User: The target is a WGR domain-containing protein from Paenibacillus, and the binder is a 74-residue minibinder.

Target sequence: MMTIRHSIACDGSDVLVRETGLRSFEVSIQARINPLGKGNVLETFAGLEEAVAAAEHFCKLHAAAKEQGYHLEEGYFVKVDKPKHHVGRLLQERKSPDDLAALLLAQI

Starting design: DFSYLIEKADEKAQILPKFAKYFNEVITALENGEPEETVLKLAEKGIGQGNERVDIFFKALIPRLREEFAKLNQ

Predicted structure:
């Protein structure tokens, strides 16, 4: 069963919170220019409020990563010749956008 | 088979409730086994409704519907 509990318009994509089961809420991203594409699951949460907060938080993290030259690839922020950063983990850790930007800038 | 397209349309109906009737008309027609010309005409009604997301969806949907109908005829 799939019920959309929340939706955020986020830089050319839609970030969705899907209720996928009892205490199972999936945060995923789908490009608007490819509305029939499968999209990517970013992370799953046990609580709705937690998932909604994570979806909103993701938009801020994505903007910070993009400013540092990263793009999203299959649930990771990636940049050529740099370590990949798992988005689901960043969301679970509640990494702030400023802390992410500092982390990404400090890498050599 | 139409199950994936029905799933995506249902998802859009939930996200865009003000435009849900356009998605649901296509879903219902597919579930009822309506002929290709009927389904495509309903999908075309979704275009030009003043919402970019709705337009992009239905413009992408029409060629995929033609592909799925072609598969039914082998």
């Amino acid at each position: 069963m799939m019920t959309i509990r929340h939706s955020i318009a986020c830089d050319g994509s839609d970030v969705l919170v899907r209720e996928t089961g009892l205490r199972s809420f999936e945060v995923s991203i789908q490009a608007r220019i490819n509305p029939l594409g499968k999209g990517n699951v970013l992370e799953t949460f046990a609580g709705l409020e937690e998932a909604v907060a994570a979806a909103e938080h993701f938009c801020k993290l994505h903007a910070a990563a993009k400013e540092q030259g990263y793009h999203l690839e299959e649930g990771y922020f990636v940049k050529v010749d740099k370590p990949k950063h798992h988005v689901g983990r960043l969301l679970q850790e509640r990494k702030s956008p400023d802390d992410l930007a500092a982390l990404l800038l400090a890498q050599i | 088979d139409f199950s994936y397209l029905i799933e995506k349309a249902d998802e859009k109906a939930q996200i865009l409730p003000k435009f849900a009737k356009y998605f649901n008309e296509v879903i219902t027609a597919l579930e009822n086994g309506e002929p290709e010309e009927t389904v495509l005409k309903l999908a075309e009604k979704g275009i030009g409704q003043g919402n970019e997301r709705v337009d992009i969806f239905f413009k992408a949907l029409i060629p995929r519907l033609r592909e799925e109908f072609a598969k039914l005829n082998q």

How does this design sit on the target?

Advisor: It binds through helices 1 and 4 in the model. Helix 1 crosses the target's strands at I4, S7, D14, L16, R18 and Q30, while helix 4 meets the loop carrying R32, P35 and L36. Both helices close around target L36. All structures and binding outcomes here are computed, not measured.

User: The starting design is our first reference. Binder E11, in helix 1, rests against target I4 and forms a salt bridge with R18. Would E11F count as an affinity-maturing change?

Advisor: No, predicted affinity erodes sharply, and the variant cannot be placed reliably on the target. Phenylalanine cannot pair with arginine's charge as glutamate does, so losing the salt bridge is a plausible cause.

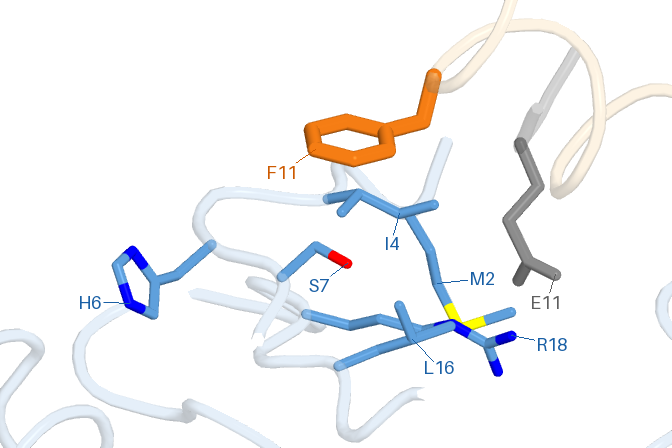
E11F near target I4, L16 and R18, with the old side chain gray, the new one orange and target residues blue. These views use one predicted model apiece and draw its polar contacts as dashes; the text goes by what most predictions agree on, which may be fewer bonds.

User: Binder K8, in helix 1, touches target L36, hydrogen-bonds to Q30 and the G37 backbone, and lies near the likewise positive R18. What is the expected outcome of K8Q?

Advisor: Probably diminished binding. Glutamine keeps the Q30 and L36 contacts but loses the bond to G37. Any relief of charge repulsion apparently fails to compensate.

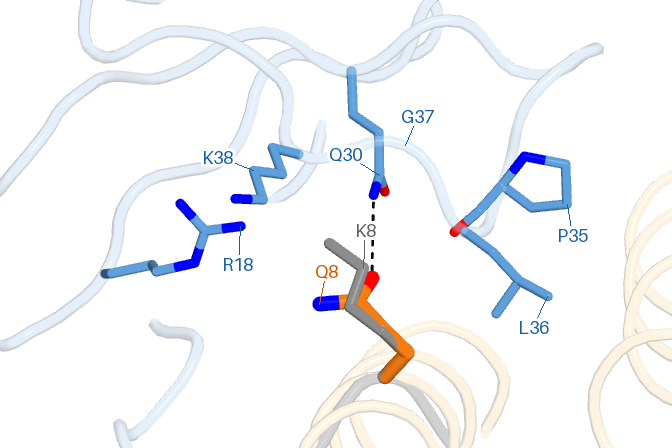
K8Q beside target R18, Q30, L36 and G37.

User: Binder K12, in helix 1, pairs with target D14, while I56 and L61, in helix 4, touch target P35 and L36 respectively. Does binding survive K12R/I56M/L61Q intact?

Advisor: No, it is predicted to weaken greatly. With no dependable model of the complex and three simultaneous changes, the cause stays unresolved.

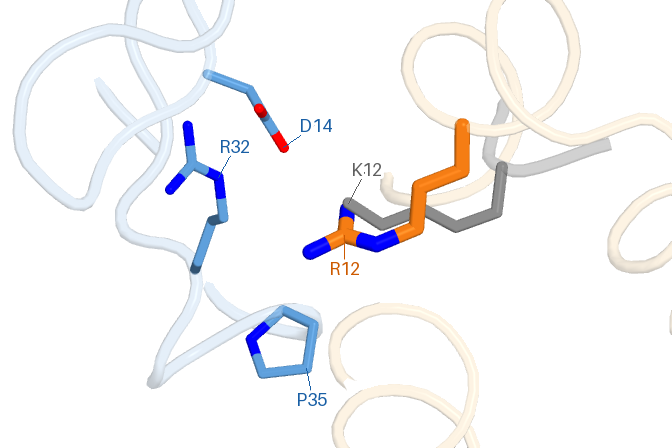
K12R laid onto the earlier design's pose, near target D14, R32 and P35.

User: Binder K8 bonds to target Q30 and G37, and A60, in helix 4, sits against target P35 and L36. Does K8L/A60F retain, exceed or fall short of the reference's binding?

Advisor: It falls short in the prediction. Leucine touches L36 but makes neither hydrogen bond, phenylalanine meets the same partners as alanine, and binder L5 and L61 lose L36. Lost polar contacts or crowding could be responsible.

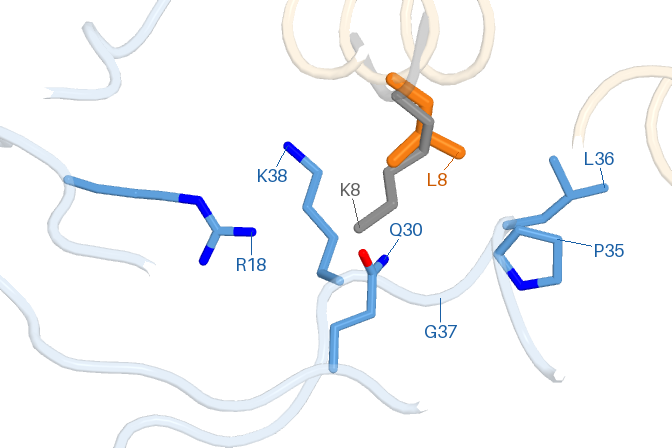
K8L among target Q30, P35, L36 and G37.

User: Binder I56 leans on target P35. Does I56L make a better or a worse binder?

Advisor: A better binder, as modelled, so it becomes the reference. Leucine lies against target R32 instead, while binder L61 eases away from L36. Branching farther from the backbone may suit the nonpolar stretch of the arginine side chain.

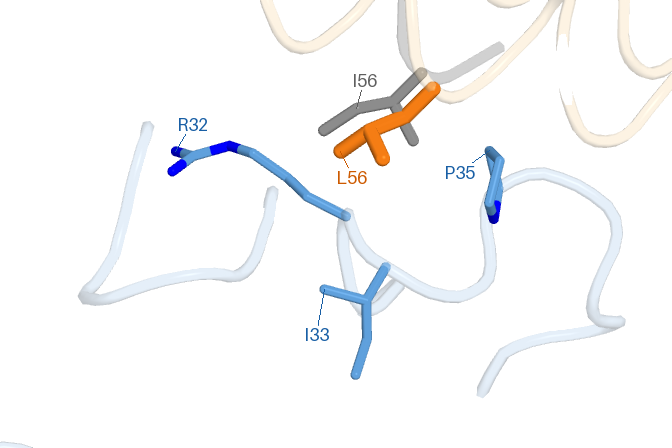
I56L beside target R32, I33 and P35.

User: Binder F57, in helix 4, covers target P35 and L36. Would F57M mature affinity?

Advisor: No, computed affinity drops steeply. Methionine reaches only P35, and binder Y4 loses its contacts with target L36 and G37. The aromatic ring probably helps organize both helices around this loop.

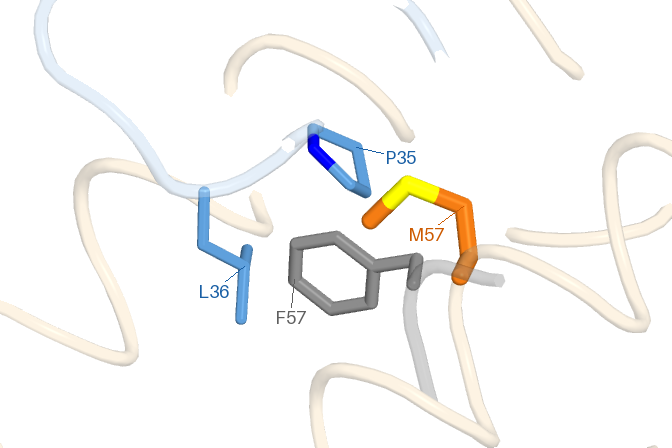
F57M next to target P35 and L36.

User: In the reference, binder Q14 of helix 1 touches target I4 and hydrogen-bonds to the backbone of M2 and I4. What should I expect from Q14I?

Advisor: Much weaker binding is expected. Isoleucine only grazes I4, and its side chain cannot form hydrogen bonds, which likely explains the loss.

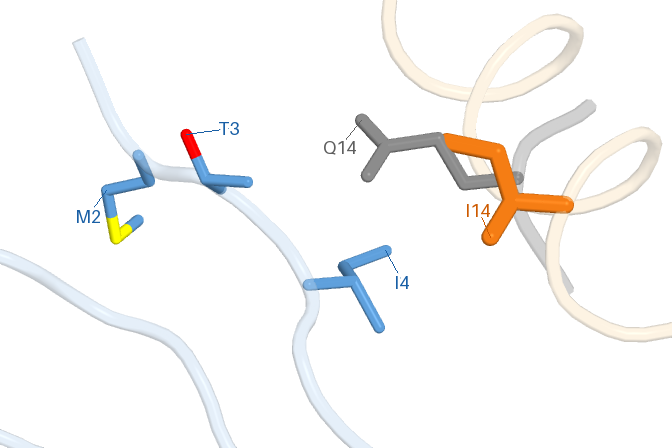
Q14I alongside target M2, T3 and I4.

User: In helix 1, binder D10 touches target M1, and I15 sits on target S7 and L16. Does binding come through D10I/I15T intact?

Advisor: No, predicted binding weakens severely, and no trustworthy arrangement of the complex emerges. The smaller, polar threonine may cover target L16 poorly, but D10I could also contribute.

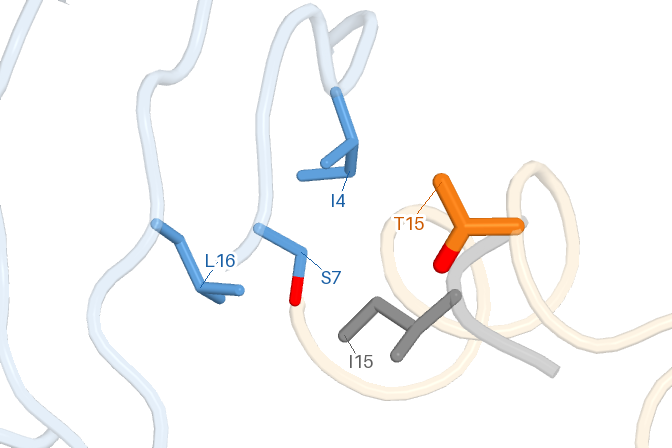
I15T laid onto the earlier design's pose, near target I4, S7 and L16.

User: Return to binder Q14 and its bonds to the target backbone. Does Q14E retain, exceed or fall short of the reference?

Advisor: Its modelled binding falls far short. Glutamate merely brushes target T3 and I4. It has nearly glutamine's shape but, like isoleucine, lacks a side-chain hydrogen-bond donor, suggesting that the amide matters.

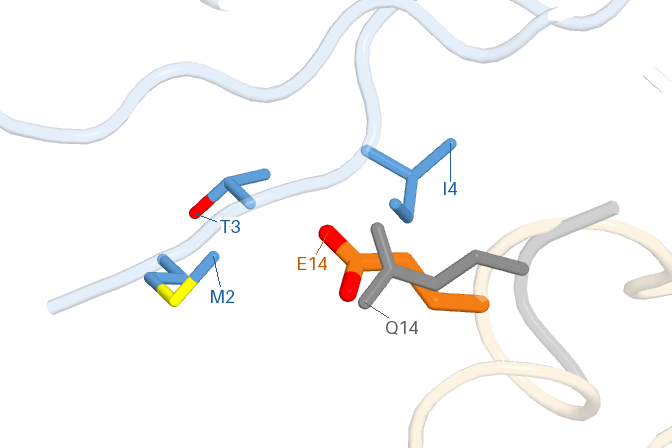
Q14E alongside target M2, T3 and I4.

User: Binder D1, at the N-terminus, has no stable target contact. Is the binder better or worse with D1S?

Advisor: Neither; predicted binding stays comparable. Serine finds no partner either, and the change is not kept.

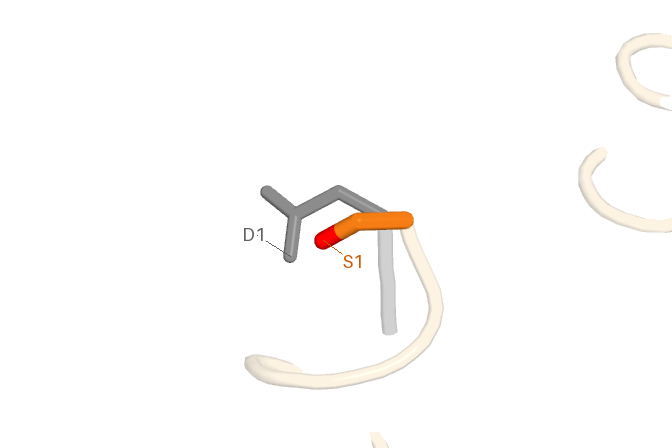
D1S, with no target residue close enough to draw.

User: Binder L42, in helix 3, is also off the interface. Would L42I be affinity-maturing?

Advisor: No, computed affinity stays flat, and the reference stands. Isoleucine remains out of contact. Elsewhere, binder E11 gains target L16 and I15 loses target S7, with no apparent net effect.

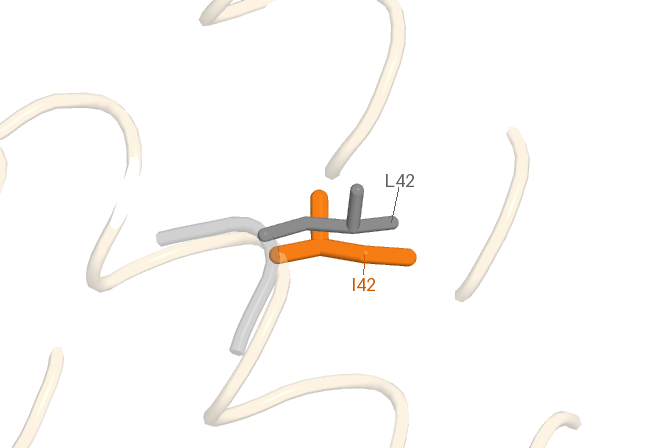
L42I, with no target residue near enough to show.

User: Binder I15 touches target S7 and L16. In helix 4, R53 forms a salt bridge with target D14 but lies against the positive R32, and K71 has no steady partner. What is the expected outcome of I15Y/R53Q/K71E?

Advisor: Probably improved binding, and all three changes enter the reference. Y15 spreads across target I4, S7, D14 and L16 and hydrogen-bonds to D14. Q53 bonds to both D14 and R32. Broader packing and reduced repulsion are plausible reasons, though this trial isolates neither.

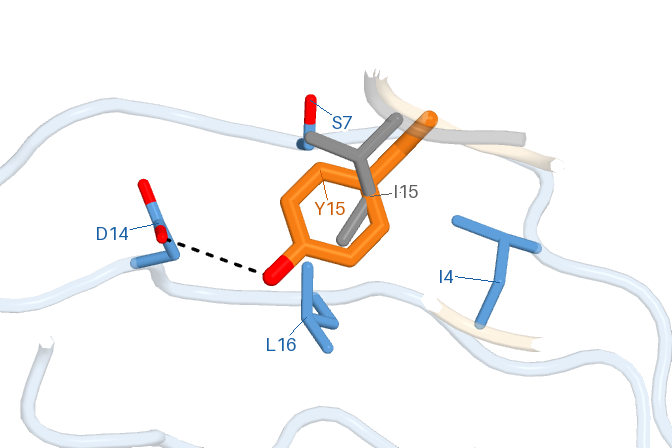
I15Y among target I4, S7, D14 and L16.

User: Binder K12 now only skims target D14 and P35. Does binding survive K12Y?

Advisor: Yes, it is predicted to stay about the same, so the reference holds. Y12 meets target I4 and bonds to Q30, and binder Y15 gains strand contacts. However, binder K8 loses its bonds to Q30 and G37, so gains and losses may cancel.

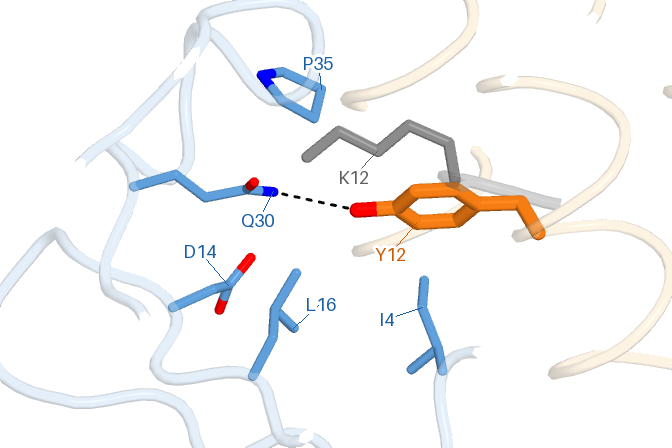
K12Y near target I4, D14, Q30 and P35.

User: In helix 4, binder Q53 bonds to target D14 and R32, while R64 rests on target L36 and L61 just reaches it. Does Q53W/L61M/R64F match, exceed or fall short of the reference?

Advisor: It falls far short in predicted binding, with no reliable placement on the target. Tryptophan may fit badly between the charged D14 and R32, but the other changes could be equally responsible.

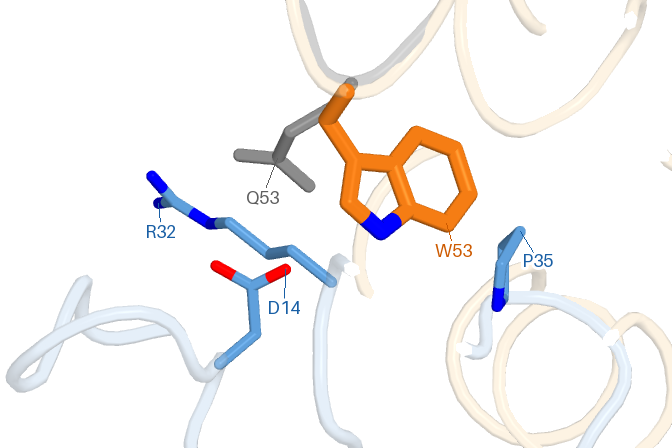
Q53W laid onto the earlier design's pose, near target D14, R32 and P35.

User: Binder D10 lightly touches target M1, and Q14 still bonds to the target backbone at M2 and I4. Does D10K/Q14N give a better or a worse binder?

Advisor: A much worse one, by prediction. Neither new residue holds a target contact, and binder Q53 loses its bond to target D14. Asparagine keeps the amide but may be too short, which fits the other Q14 trials, although D10K's share is unknown.

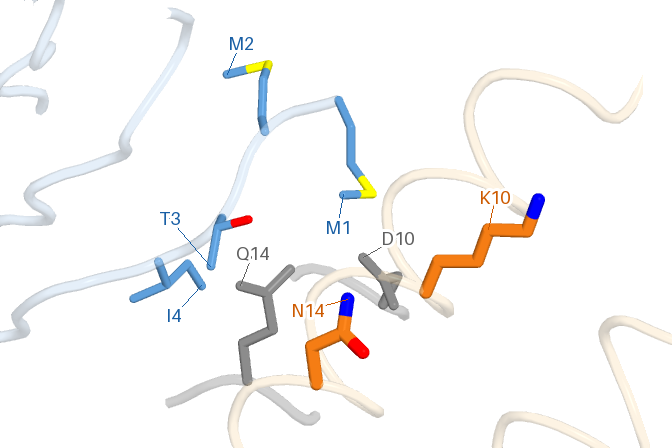
Q14N and D10K near target M1, M2, T3 and I4.

User: Binder K12 skims target D14 and P35, and the binder's own L16, in a loop, has no lasting target contact. Would K12Y/L16H mature affinity?

Advisor: Yes, predicted affinity improves, making this the reference. Y12 again meets target I4 and bonds to Q30, and binder E11 adds packing against target R18. Since K12Y alone is neutral, L16H appears to matter, at least in this pairing. H16 holds no target contact, so the contacts do not explain how.

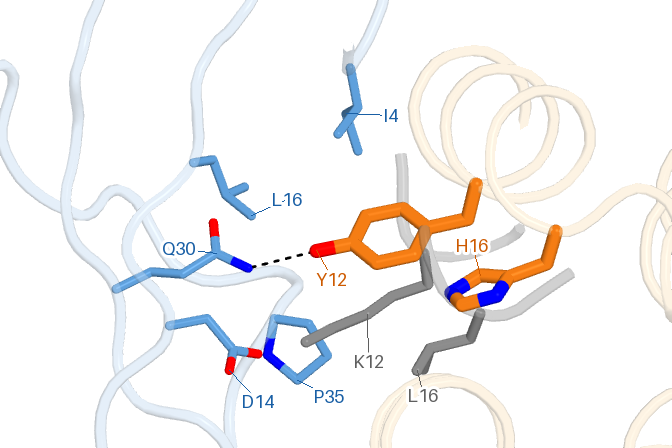
K12Y and L16H, with target I4, D14, L16, Q30 and P35.

User: Binder Y15 now lies on target I4, H6 and S7 and bonds to the S7 backbone. In helix 4, E52 forms a salt bridge with target R32, and A60 touches target P35. What is expected of Y15F/E52K/A60E?

Advisor: Probably greatly diminished binding. F15 touches target S7 and L16 but lacks the hydrogen bond, K52 leaves R32, and E60 puts a charge against the nonpolar P35 and L36. Any of these could hurt, and none is kept.

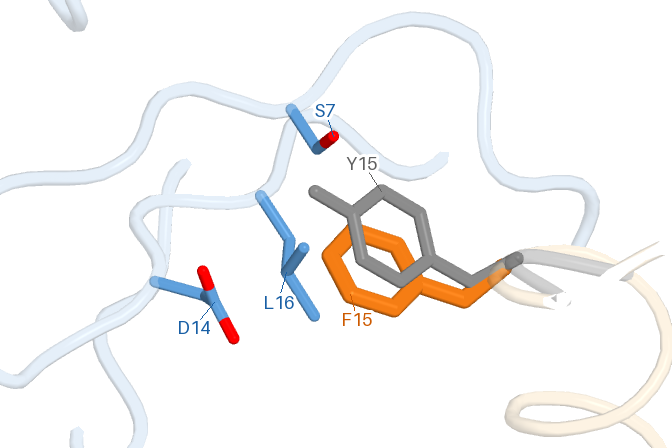
Y15F near target S7, D14 and L16, with the old binder laid onto the new pose.

User: Which design is best overall, and what does this target want?

Advisor: The best carries K12Y/I15Y/L16H/R53Q/I56L/K71E. It is predicted to bind far better than the start, with a confidently modelled interface.

Final design: DFSYLIEKADEYAQYHPKFAKYFNEVITALENGEPEETVLKLAEKGIGQGNEQVDLFFKALIPRLREEFAELNQ

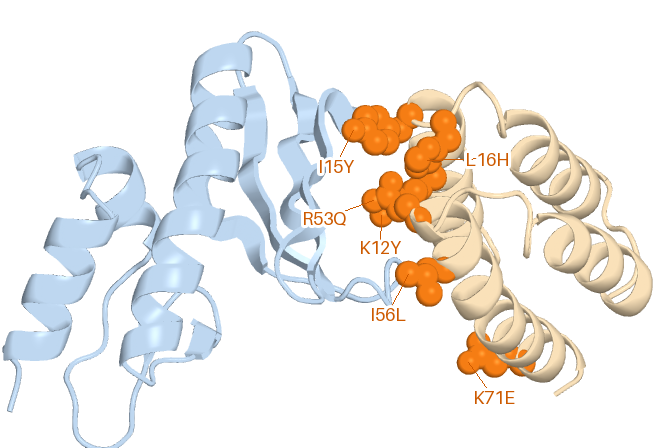
The whole final complex, with the target pale blue, the binder pale orange and side chains that differ from the start as orange spheres.

Along the target's strands, the predictions favor side chains that combine packing with polar bonds: binder E11 against target R18, Y12 at I4 and Q30, and Y15 at I4, H6 and S7. Both tyrosines enter alongside other changes, so their individual value is uncertain. Glutamine is preferred at binder position 14 in every comparison, although it is not among the final model's steady contacts.

Around target P35 and L36, they favor a largely nonpolar surface from binder L5, F57, A60 and L61, flanked by Y4, K8 and R64. Near target R32 and D14, the favored combination is an acidic E52, a neutral, polar Q53 and leucine at 56.

They argue against replacing binder K8, E11, Q14 or the ring of F57. More tentatively, since the evidence comes from combined changes, they disfavor a small residue at 15, positive charge at 52, a bulky aromatic at 53, and bulk or charge at 60.